Student: The target is a bacterial PIN domain-containing protein: MRLLLDSHAALWWLSDPEKLSDEARLAIASIENEVYLSSASLWEIHLKAGKGKLNIPPSLIDALSEQEIDELKITWKHTERTRTLPLIHLDPFDRLLIAQAQEEGLTLVTRDELIQQYKVPTIKA

The starting binder is a nanobody: QLQLVESGGGLVQAGGSLRLSCTASGFTLLMGWFRQGPGKEREFVASIYWLNGKANYADSVKGRFTISRDNAKNTLYLQMNSLKSEDTAVYYCAAVKRQTYGSYSDEGAYNYWGKGTRVTVSS

Computed backbone of the complex, before any changes:
């Protein structure tokens, strides 16, 4: 499987994996699976850190690389696809993740039940 | 390869305190302490994550032991207060570089181990 983590799933994997479902933990830990984190999710994490909601160490990108979590870059095709998404979820970060997963054929790892209403494979985090 | 070196073990009277240290030679996502008492299996004591400093404790030490880490020095600490004879053990520093499926309390989840430091609590 090719997995796309949302920001919460990525942070839980790095610091509180017991909050993840057994299915999500097994999928992320499997050497047969590719694991991605969007540049949009890292931006979301840094926005929360800037507001004092999170204390993020300066070497977060190195930690992600050590976990073999690969960057998923944002492309124009990803942003263009968000325009045609049904207006079920309104959060711009989540809408971009849905579009990226659809465009790249990825399975979203998320706890957000609104995302499950889209045409995208999901694993409940 | 990642190396872990413990220090701070010794002999202490019941009710006393002792501070263990462990220096890692590089990055660790999770560090923890395990202990093995005479004739017993190795057991989980405490752990702490690099990212947010989330700490977990075995029930037998909760409220008496405090785990902390200094990420700038790659150093893990265990402050042990109100020591009991049951705390007599060899204490092992353990670390995870890459998260796995295993739980923080499962010694099998830890890929790197120190040689241990002995703590003896006399009555």

Where do they meet?

Tutor: The target offers a hydrophobic patch around Trp13, Leu14, Pro57 and Ala63, along with acidic Asp16, Glu18, Glu66 and Glu68. Numbering is sequential along each chain, with no antibody scheme. All structures and outcomes here are computed predictions, and real binding may differ.

Student: The binder's Gln99 touches target Trp13 and Pro17 and hydrogen-bonds with Trp13 and Gln67, while Gly108 has no lasting contact. What does Q99A+G108S do?

Tutor: The variant is predicted to bind more weakly, so the starting design stays. It cannot be placed reliably, though losing glutamine's contacts is a plausible cause.

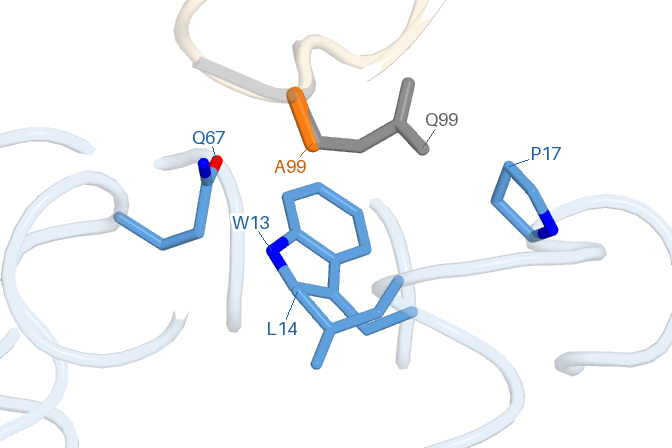
Q99A near target Trp13, Pro17 and Gln67, with the old side chain gray, the new orange and target residues blue. In every panel, a dashed line is a polar contact in that particular model; a bond that most other predictions lack is treated as absent in the text.

Student: Arg98 lies against target Gln67 and forms a salt bridge with Glu68. What about R98K?

Tutor: Binding is more likely, by the model, making this the best design so far. Lysine keeps the positive charge and the same contacts, which leaves the gain unexplained.

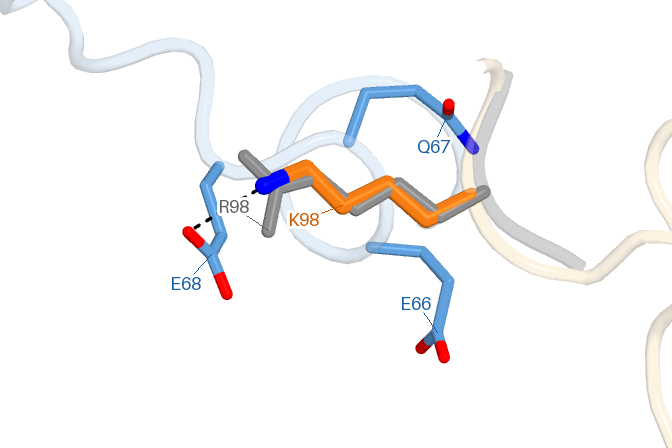
R98K beside target Glu66, Gln67 and Glu68.

Student: And Q99L, replacing the glutamine that hydrogen-bonds to target Trp13's backbone?

Tutor: Predicted binding is weaker, and Gln99 stays. Leucine touches target Trp13 and Leu14, but its side chain cannot make that hydrogen bond, which may outweigh the new packing.

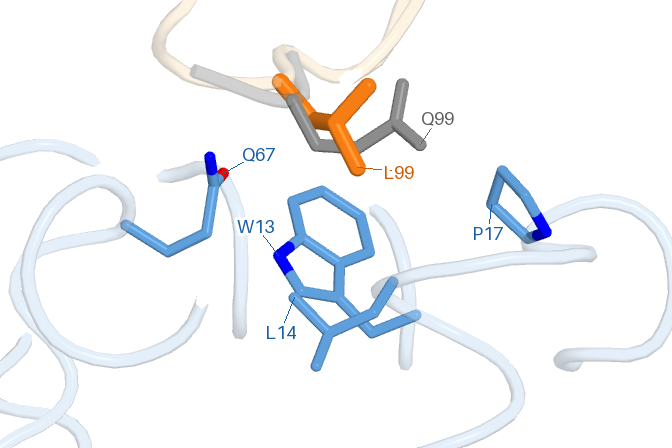
Q99L among target Trp13, Leu14, Pro17 and Gln67.

Student: Phe27 rests on target Ala63 and Glu66, and Tyr101 on target Arg25 and Leu26. How does F27S+Y101D fare?

Tutor: It is less likely to bind, by the model, and is dropped. Ser27 makes no lasting contact, while Asp101 meets target Leu26 and Ala29. Removing two aromatic rings probably buries less surface.

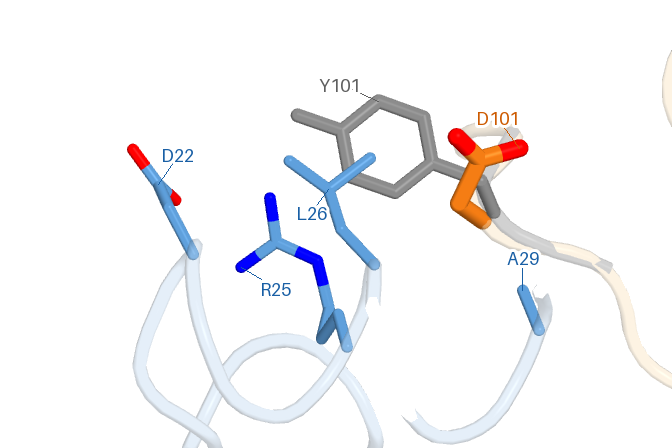
Y101D near target Arg25, Leu26 and Ala29.

Student: Thr100 only grazes target Trp13 and Ala29. What happens with T100F?

Tutor: Much weaker binding is predicted, so threonine stays. No dependable arrangement emerges; perhaps there is no room for a ring.

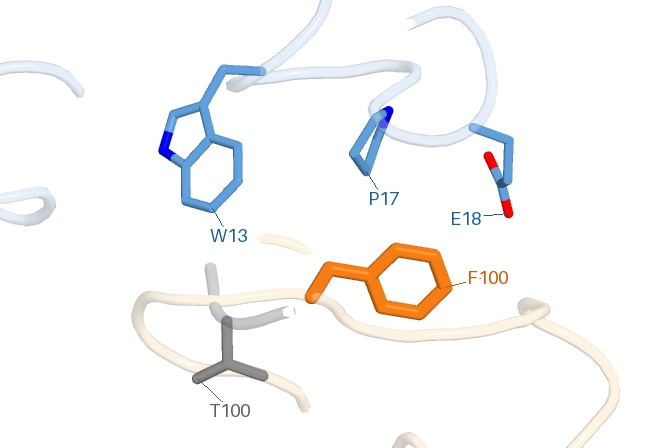
T100F near target Trp13, Pro17 and Glu18.

Student: Leu29 touches target Leu14, Tyr101 meets target Arg25 and Leu26, and Ser103 hydrogen-bonds to target Glu18. What of L29W+Y101A+S103T?

Tutor: By the model, it is far less likely to bind, and is discarded. Trp29 spreads over target Leu14, Ser15 and Pro57, Ala101 has only a backbone hydrogen bond to Arg25, and Thr103 touches Glu18 without the hydrogen bond. The binder's Phe27 also leaves its partners, suggesting a disturbed fit, though no single change can be blamed.

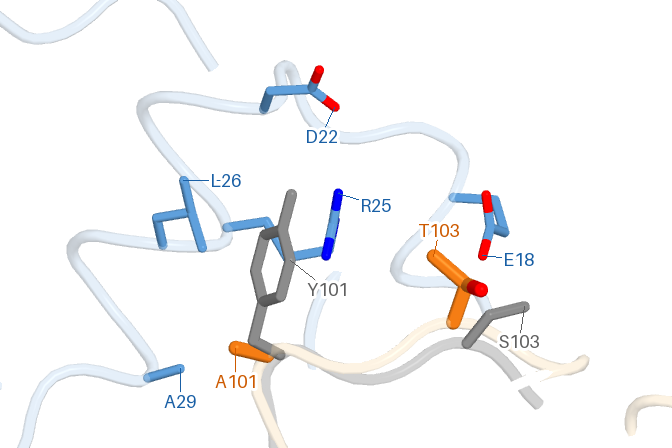
Y101A+S103T near target Glu18, Arg25 and Leu26.

Student: Consider L29Y+L51H+N52Q. Leu29 meets target Leu14, Leu51 covers target Leu11, Leu14, Ser15 and Pro57, and Asn52 hydrogen-bonds to that serine.

Tutor: That combination is predicted to bind far more weakly and is not kept. Its placement is uncertain, but polar histidine may suit the hydrophobic patch poorly, and tyrosine may crowd it.

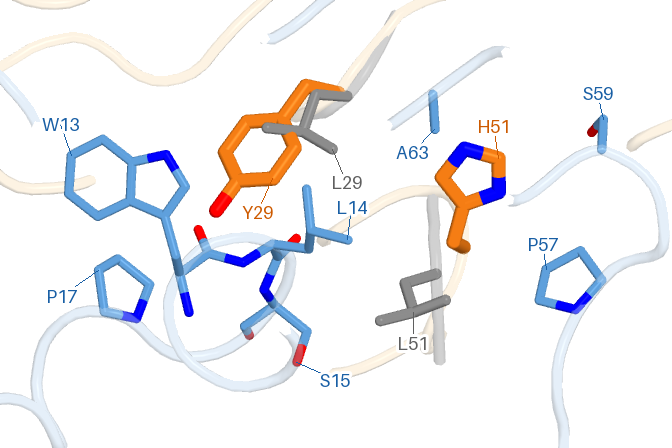
L51H+L29Y laid onto the earlier design's pose, near target Leu14, Ser15 and Pro57.

Student: Asn52 hydrogen-bonds to target Ser15, Val96 has no regular partner, and Gln99 meets target Trp13, Pro17 and Gln67. What does N52F+V96A+Q99L give?

Tutor: It is predicted to bind more tightly, and all three changes carry forward. Phe52 lies against target Leu11, Ser15 and Pro57, Leu99 against target Trp13, Leu14 and Gln67, and Ala96 remains out of contact. Since Q99L alone was unfavorable, its companions seem to matter, plausibly through the ring's hydrophobic packing, but neither is isolated.

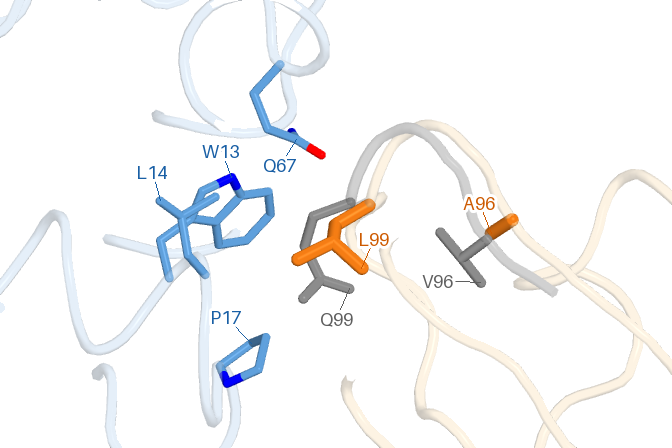
Q99L+V96A with target Trp13, Leu14 and Gln67.

Student: Ala55 has no stable contact with the target. Does A55T matter?

Tutor: Predicted binding is about the same, so alanine stays. Threonine finds no partner either, which probably explains it.

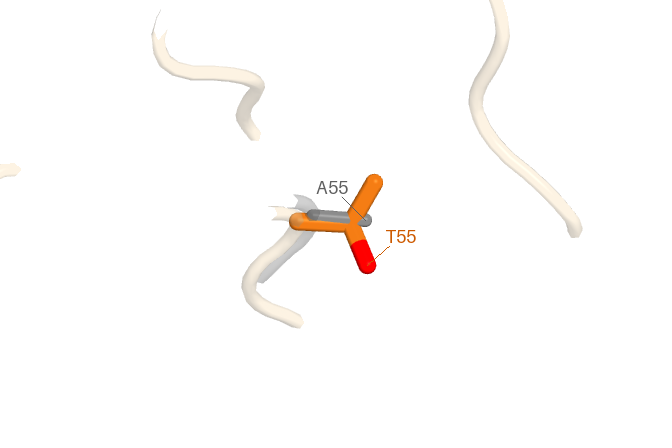
A55T, with no target residue close enough to draw.

Student: Leu29 now touches target Ala63 and Gln67, and Leu99 target Trp13, Leu14 and Gln67. What about L29G+L99Q?

Tutor: Binding becomes far less likely, by the model, and both leucines stay. With no trustworthy placement, the reason is a guess: glycine may loosen its loop while glutamine reduces hydrophobic packing.

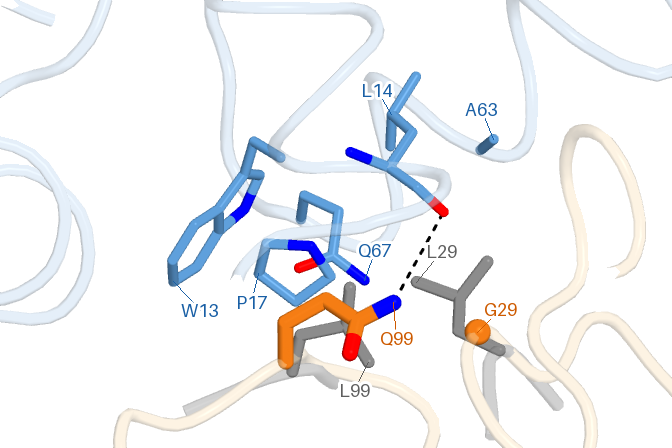
L99Q+L29G near target Trp13, Leu14, Ala63 and Gln67.

Student: And L99Y+Y101L, replacing that same Leu99 and the tyrosine on target Arg25 and Leu26?

Tutor: The pair is predicted to bind more weakly than the best design so far. Tyr99 touches target Trp13 and Pro17 and hydrogen-bonds to Arg25, but the backbone bond to Gln67 goes. Leu101 reaches only target Leu26. Those losses may outweigh the gains, and neither change is kept.

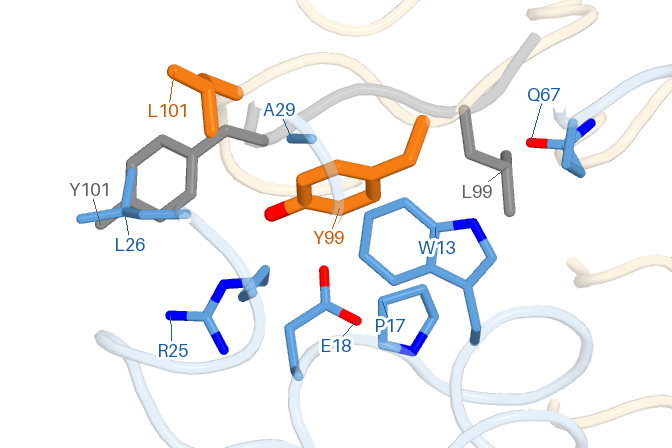
L99Y+Y101L among target Trp13, Arg25, Leu26 and Gln67.

Student: Lys54 forms a salt bridge with target Asp16, and Tyr104 leans on target Glu18. How does K54A+Y104L do?

Tutor: It is much less likely to bind, by the model, and is set aside. No reliable complex emerges. Alanine cannot form the salt bridge, though losing the ring could matter too.

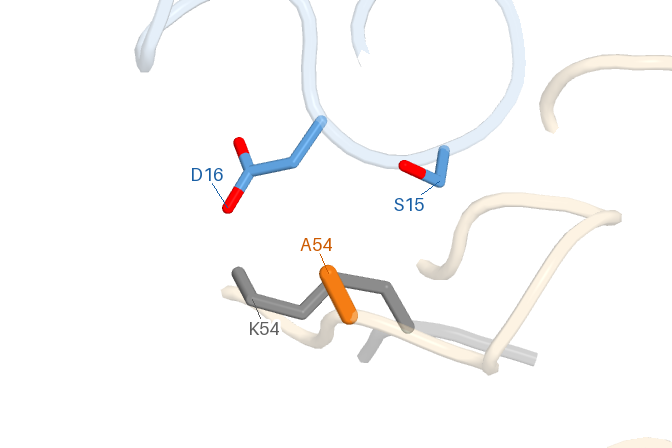
K54A beside target Ser15 and Asp16.

Student: Leu29 contacts target Ala63 and Gln67, while Lys98 touches that glutamine and pairs with target Glu68. What follows from L29N+K98H?

Tutor: Weaker binding is predicted, so neither stays. Asn29 merely brushes the target. His98 keeps touching target Gln67 and hydrogen-bonds to Glu66's backbone, but the salt bridge is gone, a likely cost of a mostly neutral side chain.

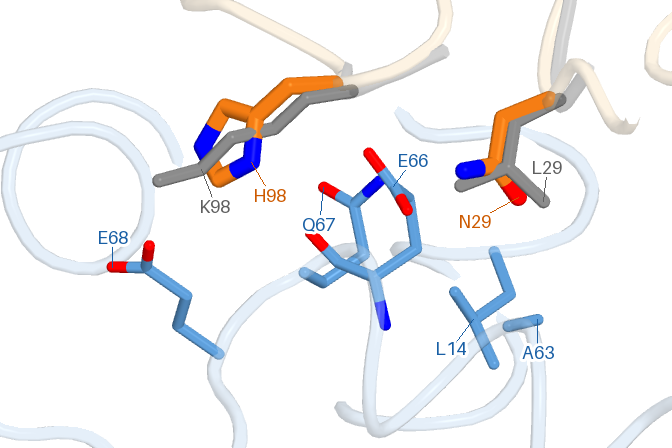
L29N+K98H near target Ala63, Glu66, Gln67 and Glu68.

Student: With Leu29 still on target Ala63 and Gln67, and Thr100 skimming target Trp13 and Ala29, what about L29A+T100S?

Tutor: This is predicted to bind more tightly and becomes the best design so far. Both new residues touch only lightly, but the binder's Phe52 gains target Leu14, and its Lys97 gains a backbone hydrogen bond to target Gln67, where Leu99 loses packing. Smaller side chains may let their neighbors settle better.

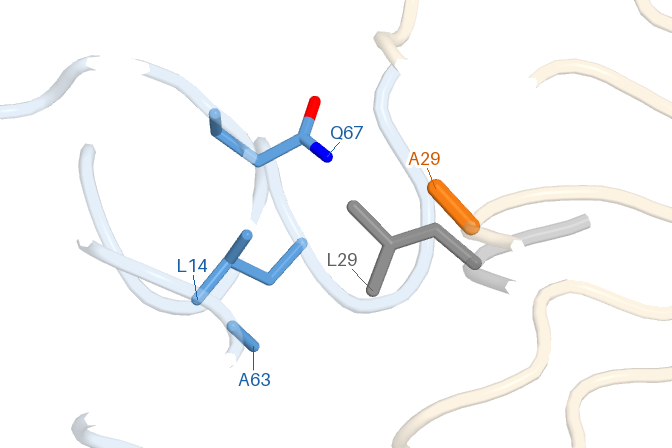
L29A near target Leu14, Ala63 and Gln67.

Student: Phe52 covers target Leu11, Leu14, Ser15, Ile56 and Pro57, and Lys98 meets target Gln67 and Glu68. What does F52N+K98R do?

Tutor: The variant is less likely to bind, by the model, and is dropped. Asn52 trades that packing for a hydrogen bond to target Asn55's backbone, while Arg98 keeps the salt bridge. Both may contribute, since arginine already trailed lysine there.

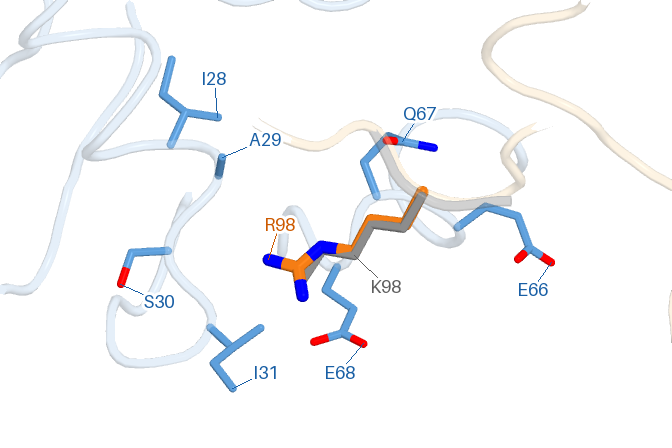
K98R near target Glu66, Gln67 and Glu68.

Student: Which design comes out best across these steps?

Tutor: The one carrying L29A+N52F+V96A+R98K+Q99L+T100S, which has a confidently modelled interface and is predicted to bind far more tightly than the start: QLQLVESGGGLVQAGGSLRLSCTASGFTALMGWFRQGPGKEREFVASIYWLFGKANYADSVKGRFTISRDNAKNTLYLQMNSLKSEDTAVYYCAAAKKLSYGSYSDEGAYNYWGKGTRVTVSS

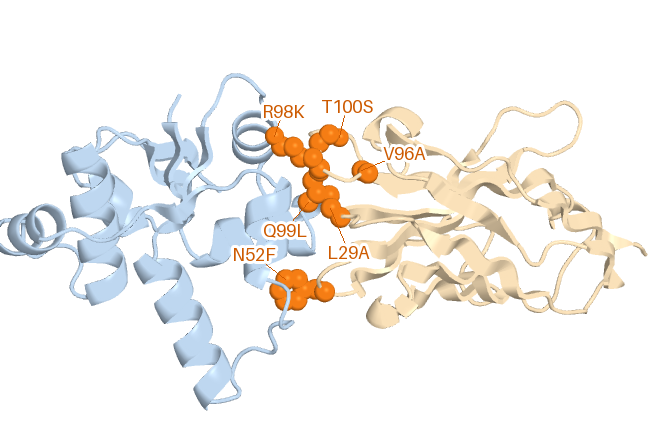
The final complex, with the target pale blue, the binder pale orange and side chains that differ from the start as orange spheres.

Student: So what does this target want from a binder?

Tutor: The predictions favor hydrophobic binder residues, Leu51 and Phe52, over the target's Leu14 and Pro57 patch, plus positive Lys54 and Lys98 opposite target Asp16 and Glu68. They favor keeping the binder's aromatic Phe27, Tyr101 and Tyr104, though none is tested alone; its Tyr49 also contacts the target but is never varied. Binder positions 97 and 99 hold target Gln67 through backbone hydrogen bonds, and leucine at 99 is favored only alongside other changes.

Small alanine and serine together suit binder positions 29 and 100. The predictions argue against a bulky ring at 100 and, from combined changes only, against glycine, asparagine or aromatics at 29, polar residues at 51 and 52, and giving up either salt bridge.